Scientist: The target is a phage portal protein, or one domain of it: MIQVYEYNHQNELVRPIEVFERDEEGNYVIPDQCTTIAPPNNPSFYKAAFDVEKQQWYESATQEYIDSLKPAPLPLSDIELLKKQNALLSKQLTQLLAMQTGGTLE

The starting binder is a nanobody, numbered sequentially: QVQLVESGGGLVQAGGSLRLSCAASRSVFSINYMGWYRQAPGKQRELVADILKDGSTRYADSVKGRFTIARDNAKNTAYLQMNSLKPEDTAVYYCNALVWGYGNKFLWGQGTQVTVSS

The two are predicted to dock like this:
Amino acid sequence: MIQVYEYNHQNELVRPIEVFERDEEGNYVIPDQCTTIAPPNNPSFYKAAFDVEKQQWYESATQEYIDSLKPAPLPLSDIELLKKQNALLSKQLTQLLAMQTGGTLE
Amino acid sequence: QVQLVESGGGLVQAGGSLRLSCAASRSVFSINYMGWYRQAPGKQRELVADILKDGSTRYADSVKGRFTIARDNAKNTAYLQMNSLKPEDTAVYYCNALVWGYGNKFLWGQGTQVTVSS
Repeated sequence: MIQVYEYNHQNELVRPIEVFERDEEGNYVIPDQCTTIAPPNNPSFYKAAFDVEKQQWYESATQEYIDSLKPAPLPLSDIELLKKQNALLSKQLTQLLAMQTGGTLE
Repeated sequence: QVQLVESGGGLVQAGGSLRLSCAASRSVFSINYMGWYRQAPGKQRELVADILKDGSTRYADSVKGRFTIARDNAKNTAYLQMNSLKPEDTAVYYCNALVWGYGNKFLWGQGTQVTVSS
């Protein structure tokens, strides 16, 4: 048995296929739209597609699609947000005090 | 990061039923292929059933008519309903998925034990 990789009409990777059948010469009978070439794992593509002429997998994802997959930044916890707000306010207060007192703080 | 979380395994008497679940840890990514494989001690891992995003399914001959695979695309979850269980179904069951947008590679779960007593 060998494992091959099915690709669709857009040449995109679909699923693994296990092949058991052999011809009279002992070669495995590879189904249509399948390749014995494994898609790369490190690094892997965002949307692997198979170039039948070059016998190679390539990246078919658009940059727009890739950008759409980026997770949103995690929201700051309430405590972390308050800490940031306090730090900013402390800087602003220090600047205001420096302006009133000629740059001397207590 | 996408991780596969399997559940629903256990010990059951022959003729009984179990339902396995495989969920992706994040639902924002497109999962185009989900499949169940099993491995009994001393044997090679084999396909049990799989399902594509469009609902197309495949079954191993040994489970046809007894097992049903389904998926919930909104939850990125696959289910394997296992009826009329036999001692020969005893194995570790692994979930496998192809996740577009996260390396487009086949991910594997950690496996869940299914034991069918006679």

Where does it sit?

Colleague: Its CDR1 and CDR2 meet the target's Val14 to Pro16, while CDR3 also reaches Phe45 to Ala48. Structures and outcomes here are computed, not measured, with each change judged against the running best from a predicted interface.

Scientist: The binder's Tyr33 lies against target Arg15 and Pro16, and its Leu52 against Val14 and Arg15. Does arginine in place of both disrupt association?

Colleague: Yes, predicted association weakens, and no reliable pose emerges. Added positive charge beside Arg15 may be unwelcome.

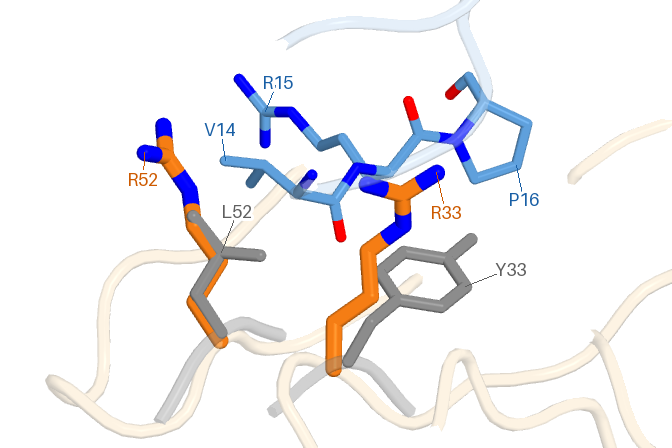
Arginines in place of Tyr33 and Leu52, overlaid on the earlier pose by target Val14 to Pro16, with old side chains gray, new orange and target blue. The close-ups each come from a single predicted structure, whose polar contacts are dashed; the text follows the consensus of the predictions, so the two can differ.

Scientist: Take arginine in place of Tyr33 with tyrosine in place of binder Asp50, which grazes target Arg15. Is the binder less sticky?

Colleague: Yes, it is modelled as less sticky, with uncertain placement. Losing a ring and an acid near Arg15 could each contribute.

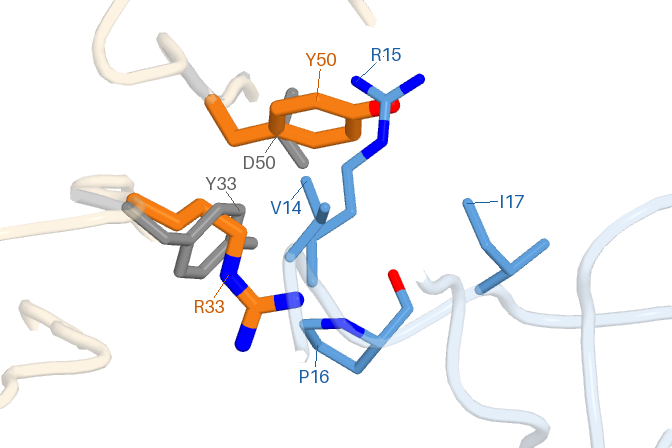
Arginine in place of Tyr33 and tyrosine in place of Asp50, overlaid on the earlier pose by target Val14 to Ile17.

Scientist: In CDR3, Tyr102 has no consistent contact, while Asn104 bonds backbone to backbone with target Phe45 and touches Tyr46 and Ala48. Are proline in place of Tyr102 and glutamine in place of Asn104 worth synthesizing?

Colleague: Likely, since predicted binding improves; this becomes the running best. Pro102 meets target Tyr46 and Leu69, and Gln104 adds hydrogen bonds involving backbone at Ser44, Tyr46 and Ala48. Binder Trp100 reaches Tyr65, and Phe106 trades Arg15 for a bond to Asn41. Loop stiffening or glutamine's reach could be responsible.

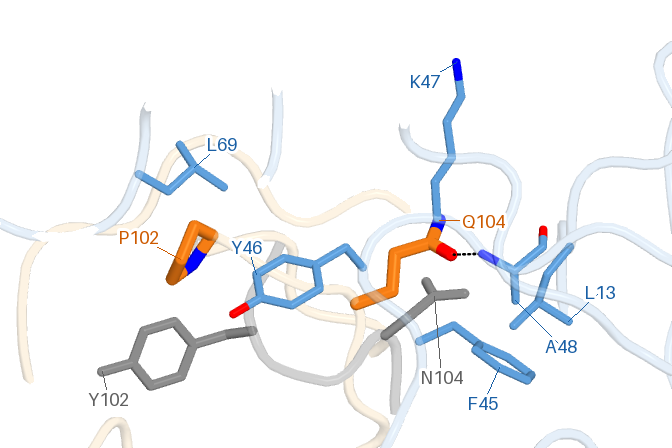
Proline in place of Tyr102 and glutamine in place of Asn104, near target Phe45 to Ala48 and Leu69.

Scientist: Binder Lys105 hydrogen-bonds to target Asn42. Is threonine in its place a gain, a loss or neutral?

Colleague: A predicted loss, without a dependable pose. Threonine may be too short to keep that bond.

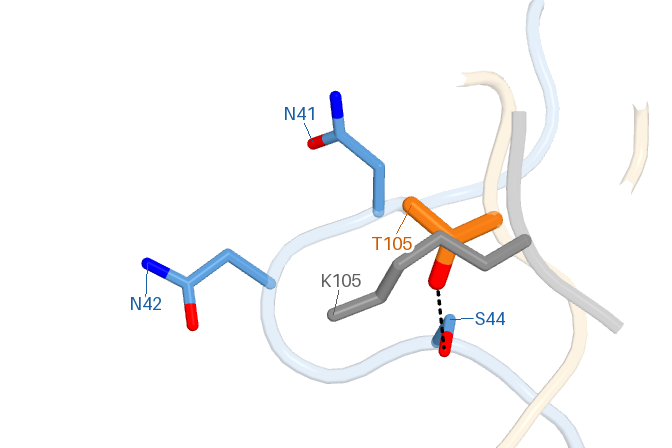
Threonine in place of Lys105, near target Asn41, Asn42 and Ser44.

Scientist: Binder Asn96 only brushes target Pro16. Does serine in its place raise affinity?

Colleague: No, predicted affinity falls sharply and the pose is unresolved. So light a contact doesn't explain that; asparagine perhaps supports CDR3's shape.

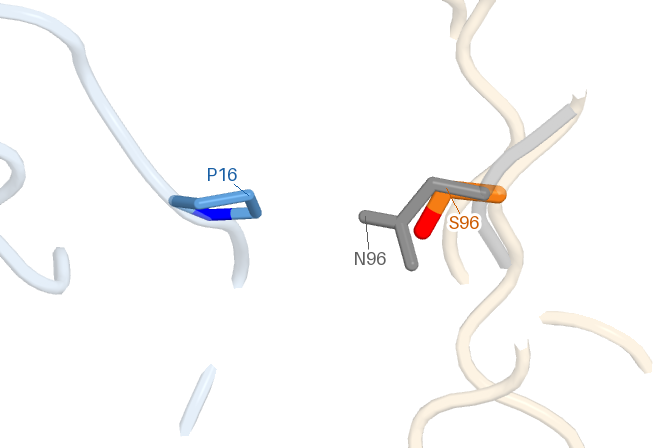
Serine in place of Asn96, overlaid on the earlier pose by target Pro16.

Scientist: Binder Arg58 rests against target Arg15, despite their like charges, and hydrogen-bonds to Pro16's backbone. Does glutamate in its place disrupt association?

Colleague: Yes, severely in the prediction, leaving no trustworthy pose. Glutamate cannot donate that hydrogen bond, which may outweigh the charge attraction.

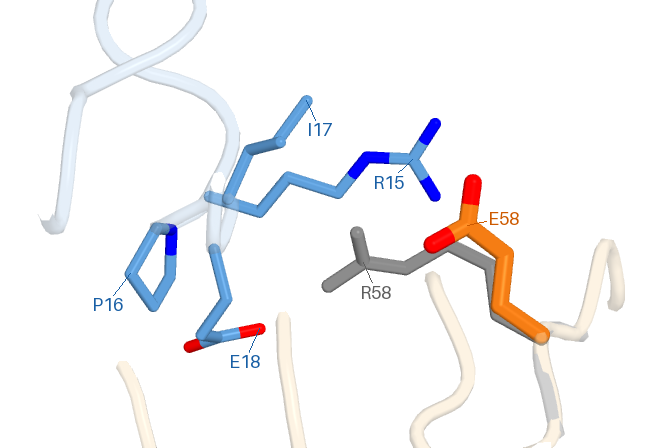
Glutamate in place of Arg58, overlaid on the earlier pose by target Arg15 to Glu18.

Scientist: Binder Gly103 skims target Phe45 and Tyr46. With leucine in its place, is the binder less sticky?

Colleague: No, it is predicted to be stickier, and becomes the running best. Leucine nestles against both aromatic residues, probably burying surface that glycine leaves open.

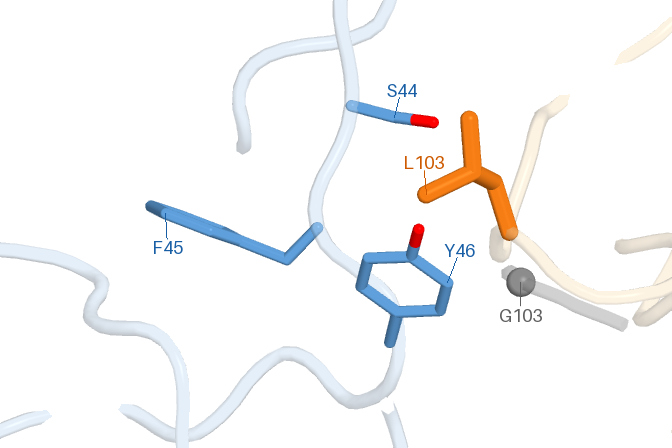
Leucine in place of Gly103, near target Ser44 to Tyr46.

Scientist: Is leucine in place of Tyr33, over target Arg15 and Pro16, worth making?

Colleague: No, it is expected to bind far worse, with no settled pose. Hydrophobicity alone seems insufficient; a flat ring may suit those residues better.

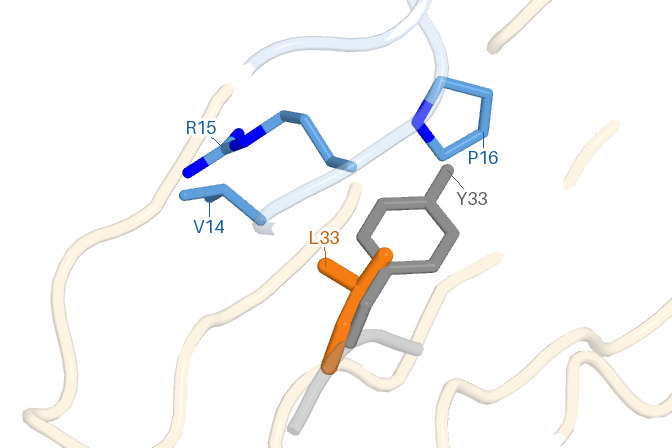
Leucine in place of Tyr33, near target Val14 to Pro16.

Scientist: Binder Phe106 contacts target Tyr5, Leu13, Pro16 and Asn41. How would you label tyrosine in its place, plus valine in place of Asn96, by Pro16, and phenylalanine in place of Leu103, on Phe45 and Tyr46?

Colleague: A large predicted loss, with placement unclear. Tyrosine's hydroxyl might fit that mostly nonpolar patch poorly, but any of the three could be responsible.

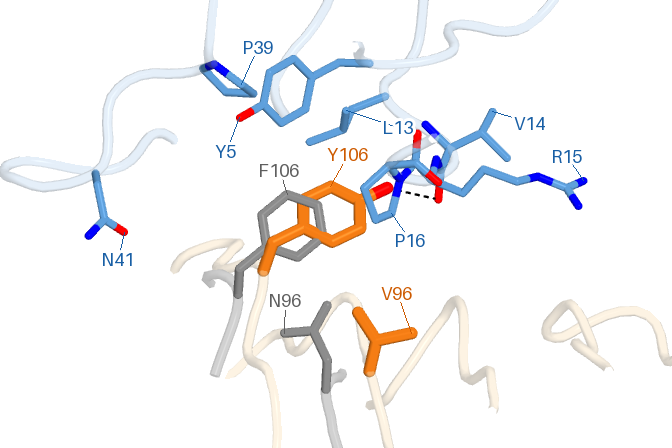
Tyrosine in place of Phe106 and valine in place of Asn96, near target Tyr5, Leu13 and Pro16.

Scientist: Does affinity rise with threonine in place of binder Ser56, which has no lasting contact, and valine in place of Leu103, on target Phe45 and Tyr46?

Colleague: No, computed affinity drops steeply, and no firm pose appears. Valine may fall short of those rings, though threonine could also matter.

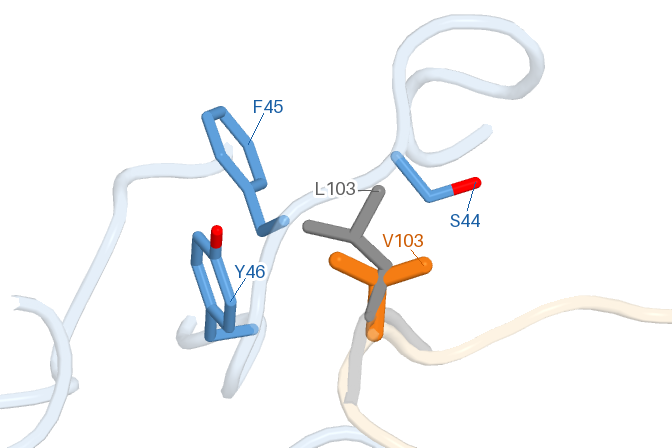
Valine in place of Leu103, near target Ser44 to Tyr46.

Scientist: Binder Phe29 touches target Leu69. Is association disrupted by tryptophan in its place, phenylalanine in place of Asp50, by Arg15, and isoleucine in place of Phe106, on Tyr5, Leu13 and Pro16?

Colleague: Yes, predicted association is much weaker, and the pose doubtful. Isoleucine may underfill the space around position 106, or the added bulk elsewhere may clash.

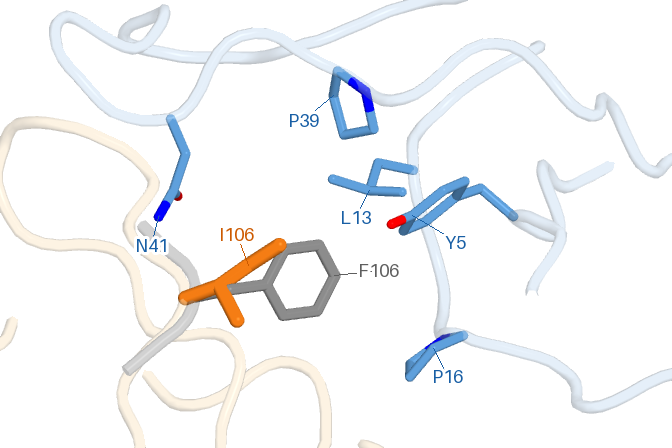
Isoleucine in place of Phe106, overlaid on the earlier pose by target Tyr5, Leu13 and Pro16.

Scientist: With glutamate in place of Lys105, the partner of target Asn42, is the binder less sticky?

Colleague: Yes, far less, as modelled. Glutamate merely grazes target Ser44, and binder Phe106 loses its backbone bond to Asn41. Lysine may help anchor this stretch.

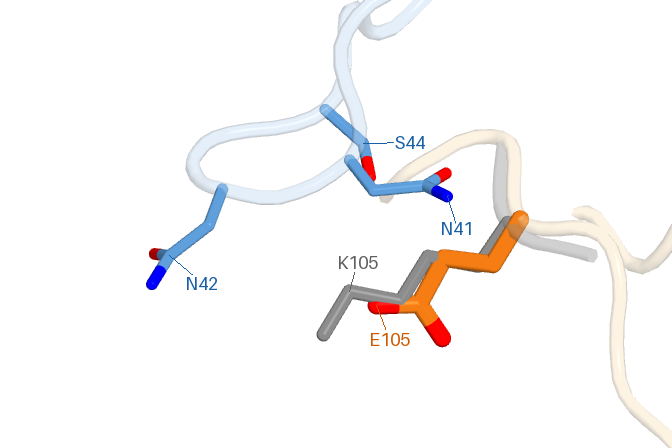
Glutamate in place of Lys105, near target Asn41, Asn42 and Ser44.

Scientist: Binder Leu52 covers target Val14 and Arg15, and Pro102 touches Tyr46 and Leu69. Are phenylalanine in place of Leu52 and valine in place of Pro102 worth synthesizing?

Colleague: No, predicted binding is far worse, with no credible pose. Crowding at 52 or a looser loop at 102 could explain it.

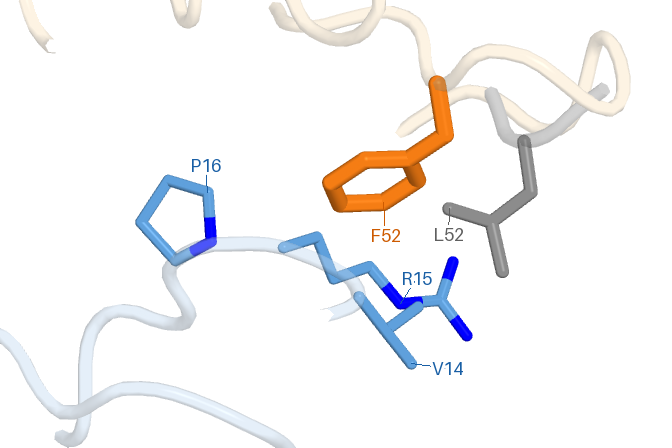
Phenylalanine in place of Leu52, near target Val14 to Pro16.

Scientist: And proline in place of Lys105, which bonds to target Asn42: gain, loss or neutral?

Colleague: A large predicted loss. Proline meets target Pro39 and Asn41, but cannot supply lysine's hydrogen bond. CDR3 also seems to shift: some contacts form, while Pro102 leaves target Leu69 and Leu103 leaves Tyr46.

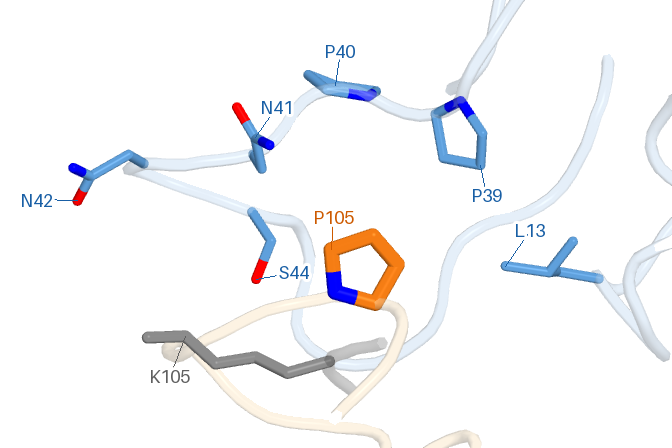
Proline in place of Lys105, near target Pro39 to Asn42.

Scientist: Does serine in place of Tyr33, against target Arg15 and Pro16, improve affinity?

Colleague: No, predicted affinity is much lower, and placement unreliable. Serine offers a hydroxyl but, like leucine, no ring, suggesting the ring matters.

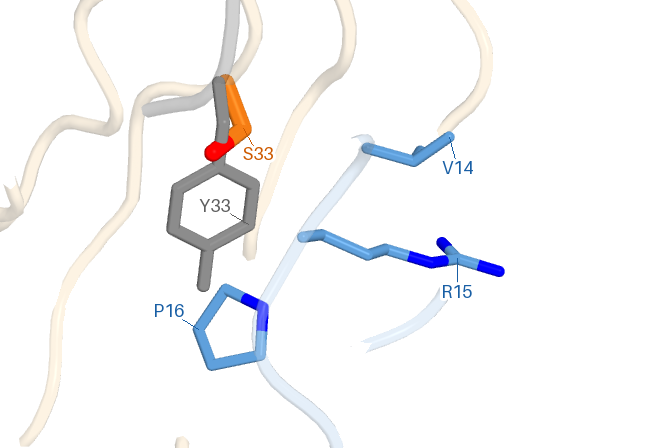
Serine in place of Tyr33, overlaid on the earlier pose by target Val14 to Pro16.

Scientist: Binder Gln104 hydrogen-bonds with target Ser44, Phe45 and Ala48. Does leucine in its place disrupt association?

Colleague: No, predicted association strengthens, giving a new running best. Leucine loses the Ala48 bond but keeps the other two through its backbone and reaches target Leu13. That hydrophobic contact probably compensates.

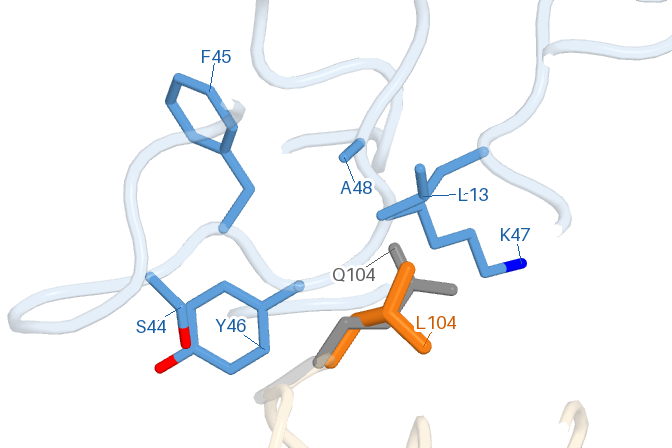
Leucine in place of Gln104, near target Leu13 and Ser44 to Ala48.

Scientist: Consider leucine in place of Phe29, on target Leu69; tyrosine in place of Trp100, now skimming Tyr46, Lys47 and Tyr65; and glutamine in place of Leu104, on Leu13. Is the binder less sticky?

Colleague: No, it is predicted to be stickier, and becomes the running best. Leu29 keeps the Leu69 contact, Tyr100 just brushes Tyr46, and Gln104 trades Leu13 for the Ala48 bond. These contacts don't explain the gain. Since glutamine alone fared worse than leucine, the changes at 29 and 100 probably contribute, singly or together.

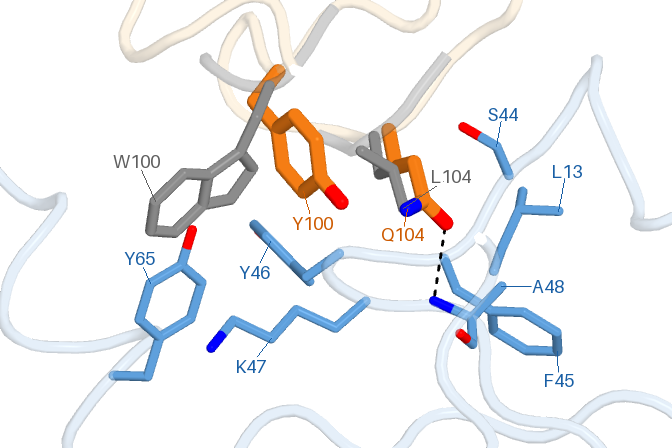
Glutamine in place of Leu104 and tyrosine in place of Trp100, near target Leu13, Ser44 to Ala48 and Tyr65.

Scientist: Which design is best overall?

Colleague: That one, carrying Leu29, Tyr100, Pro102, Leu103 and Gln104. Its predicted binding is far better than the start's, with a confidently modelled interface: QVQLVESGGGLVQAGGSLRLSCAASRSVLSINYMGWYRQAPGKQRELVADILKDGSTRYADSVKGRFTIARDNAKNTAYLQMNSLKPEDTAVYYCNALVYGPLQKFLWGQGTQVTVSS

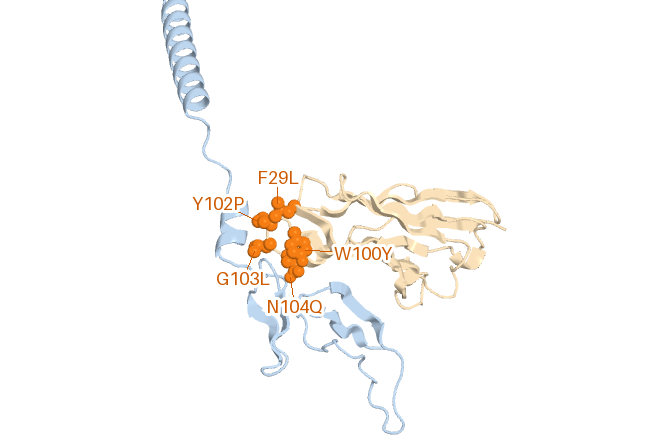
The final complex, with target pale blue, binder pale orange and changed side chains as orange spheres.

Scientist: What does this target want from a binder?

Colleague: Around target Arg15 and Pro16, the predictions favor the binder's aromatic Tyr33 and hydrogen-bonding Arg58, with Asn96 kept. Along target Asn41 to Ala48, they favor leucine at 103 against Tyr46, lysine at 105, and leucine or glutamine at 104, both of which preserve the backbone bonds.

Nonpolar Leu52, Pro102 and Phe106 also carry contacts, though they were only changed in combinations, and framework Tyr37 bonds to target Glu18. The predictions argue against removing the ring at 33, reversing the charge at 58 or 105, or assuming that a light contact makes a residue dispensable.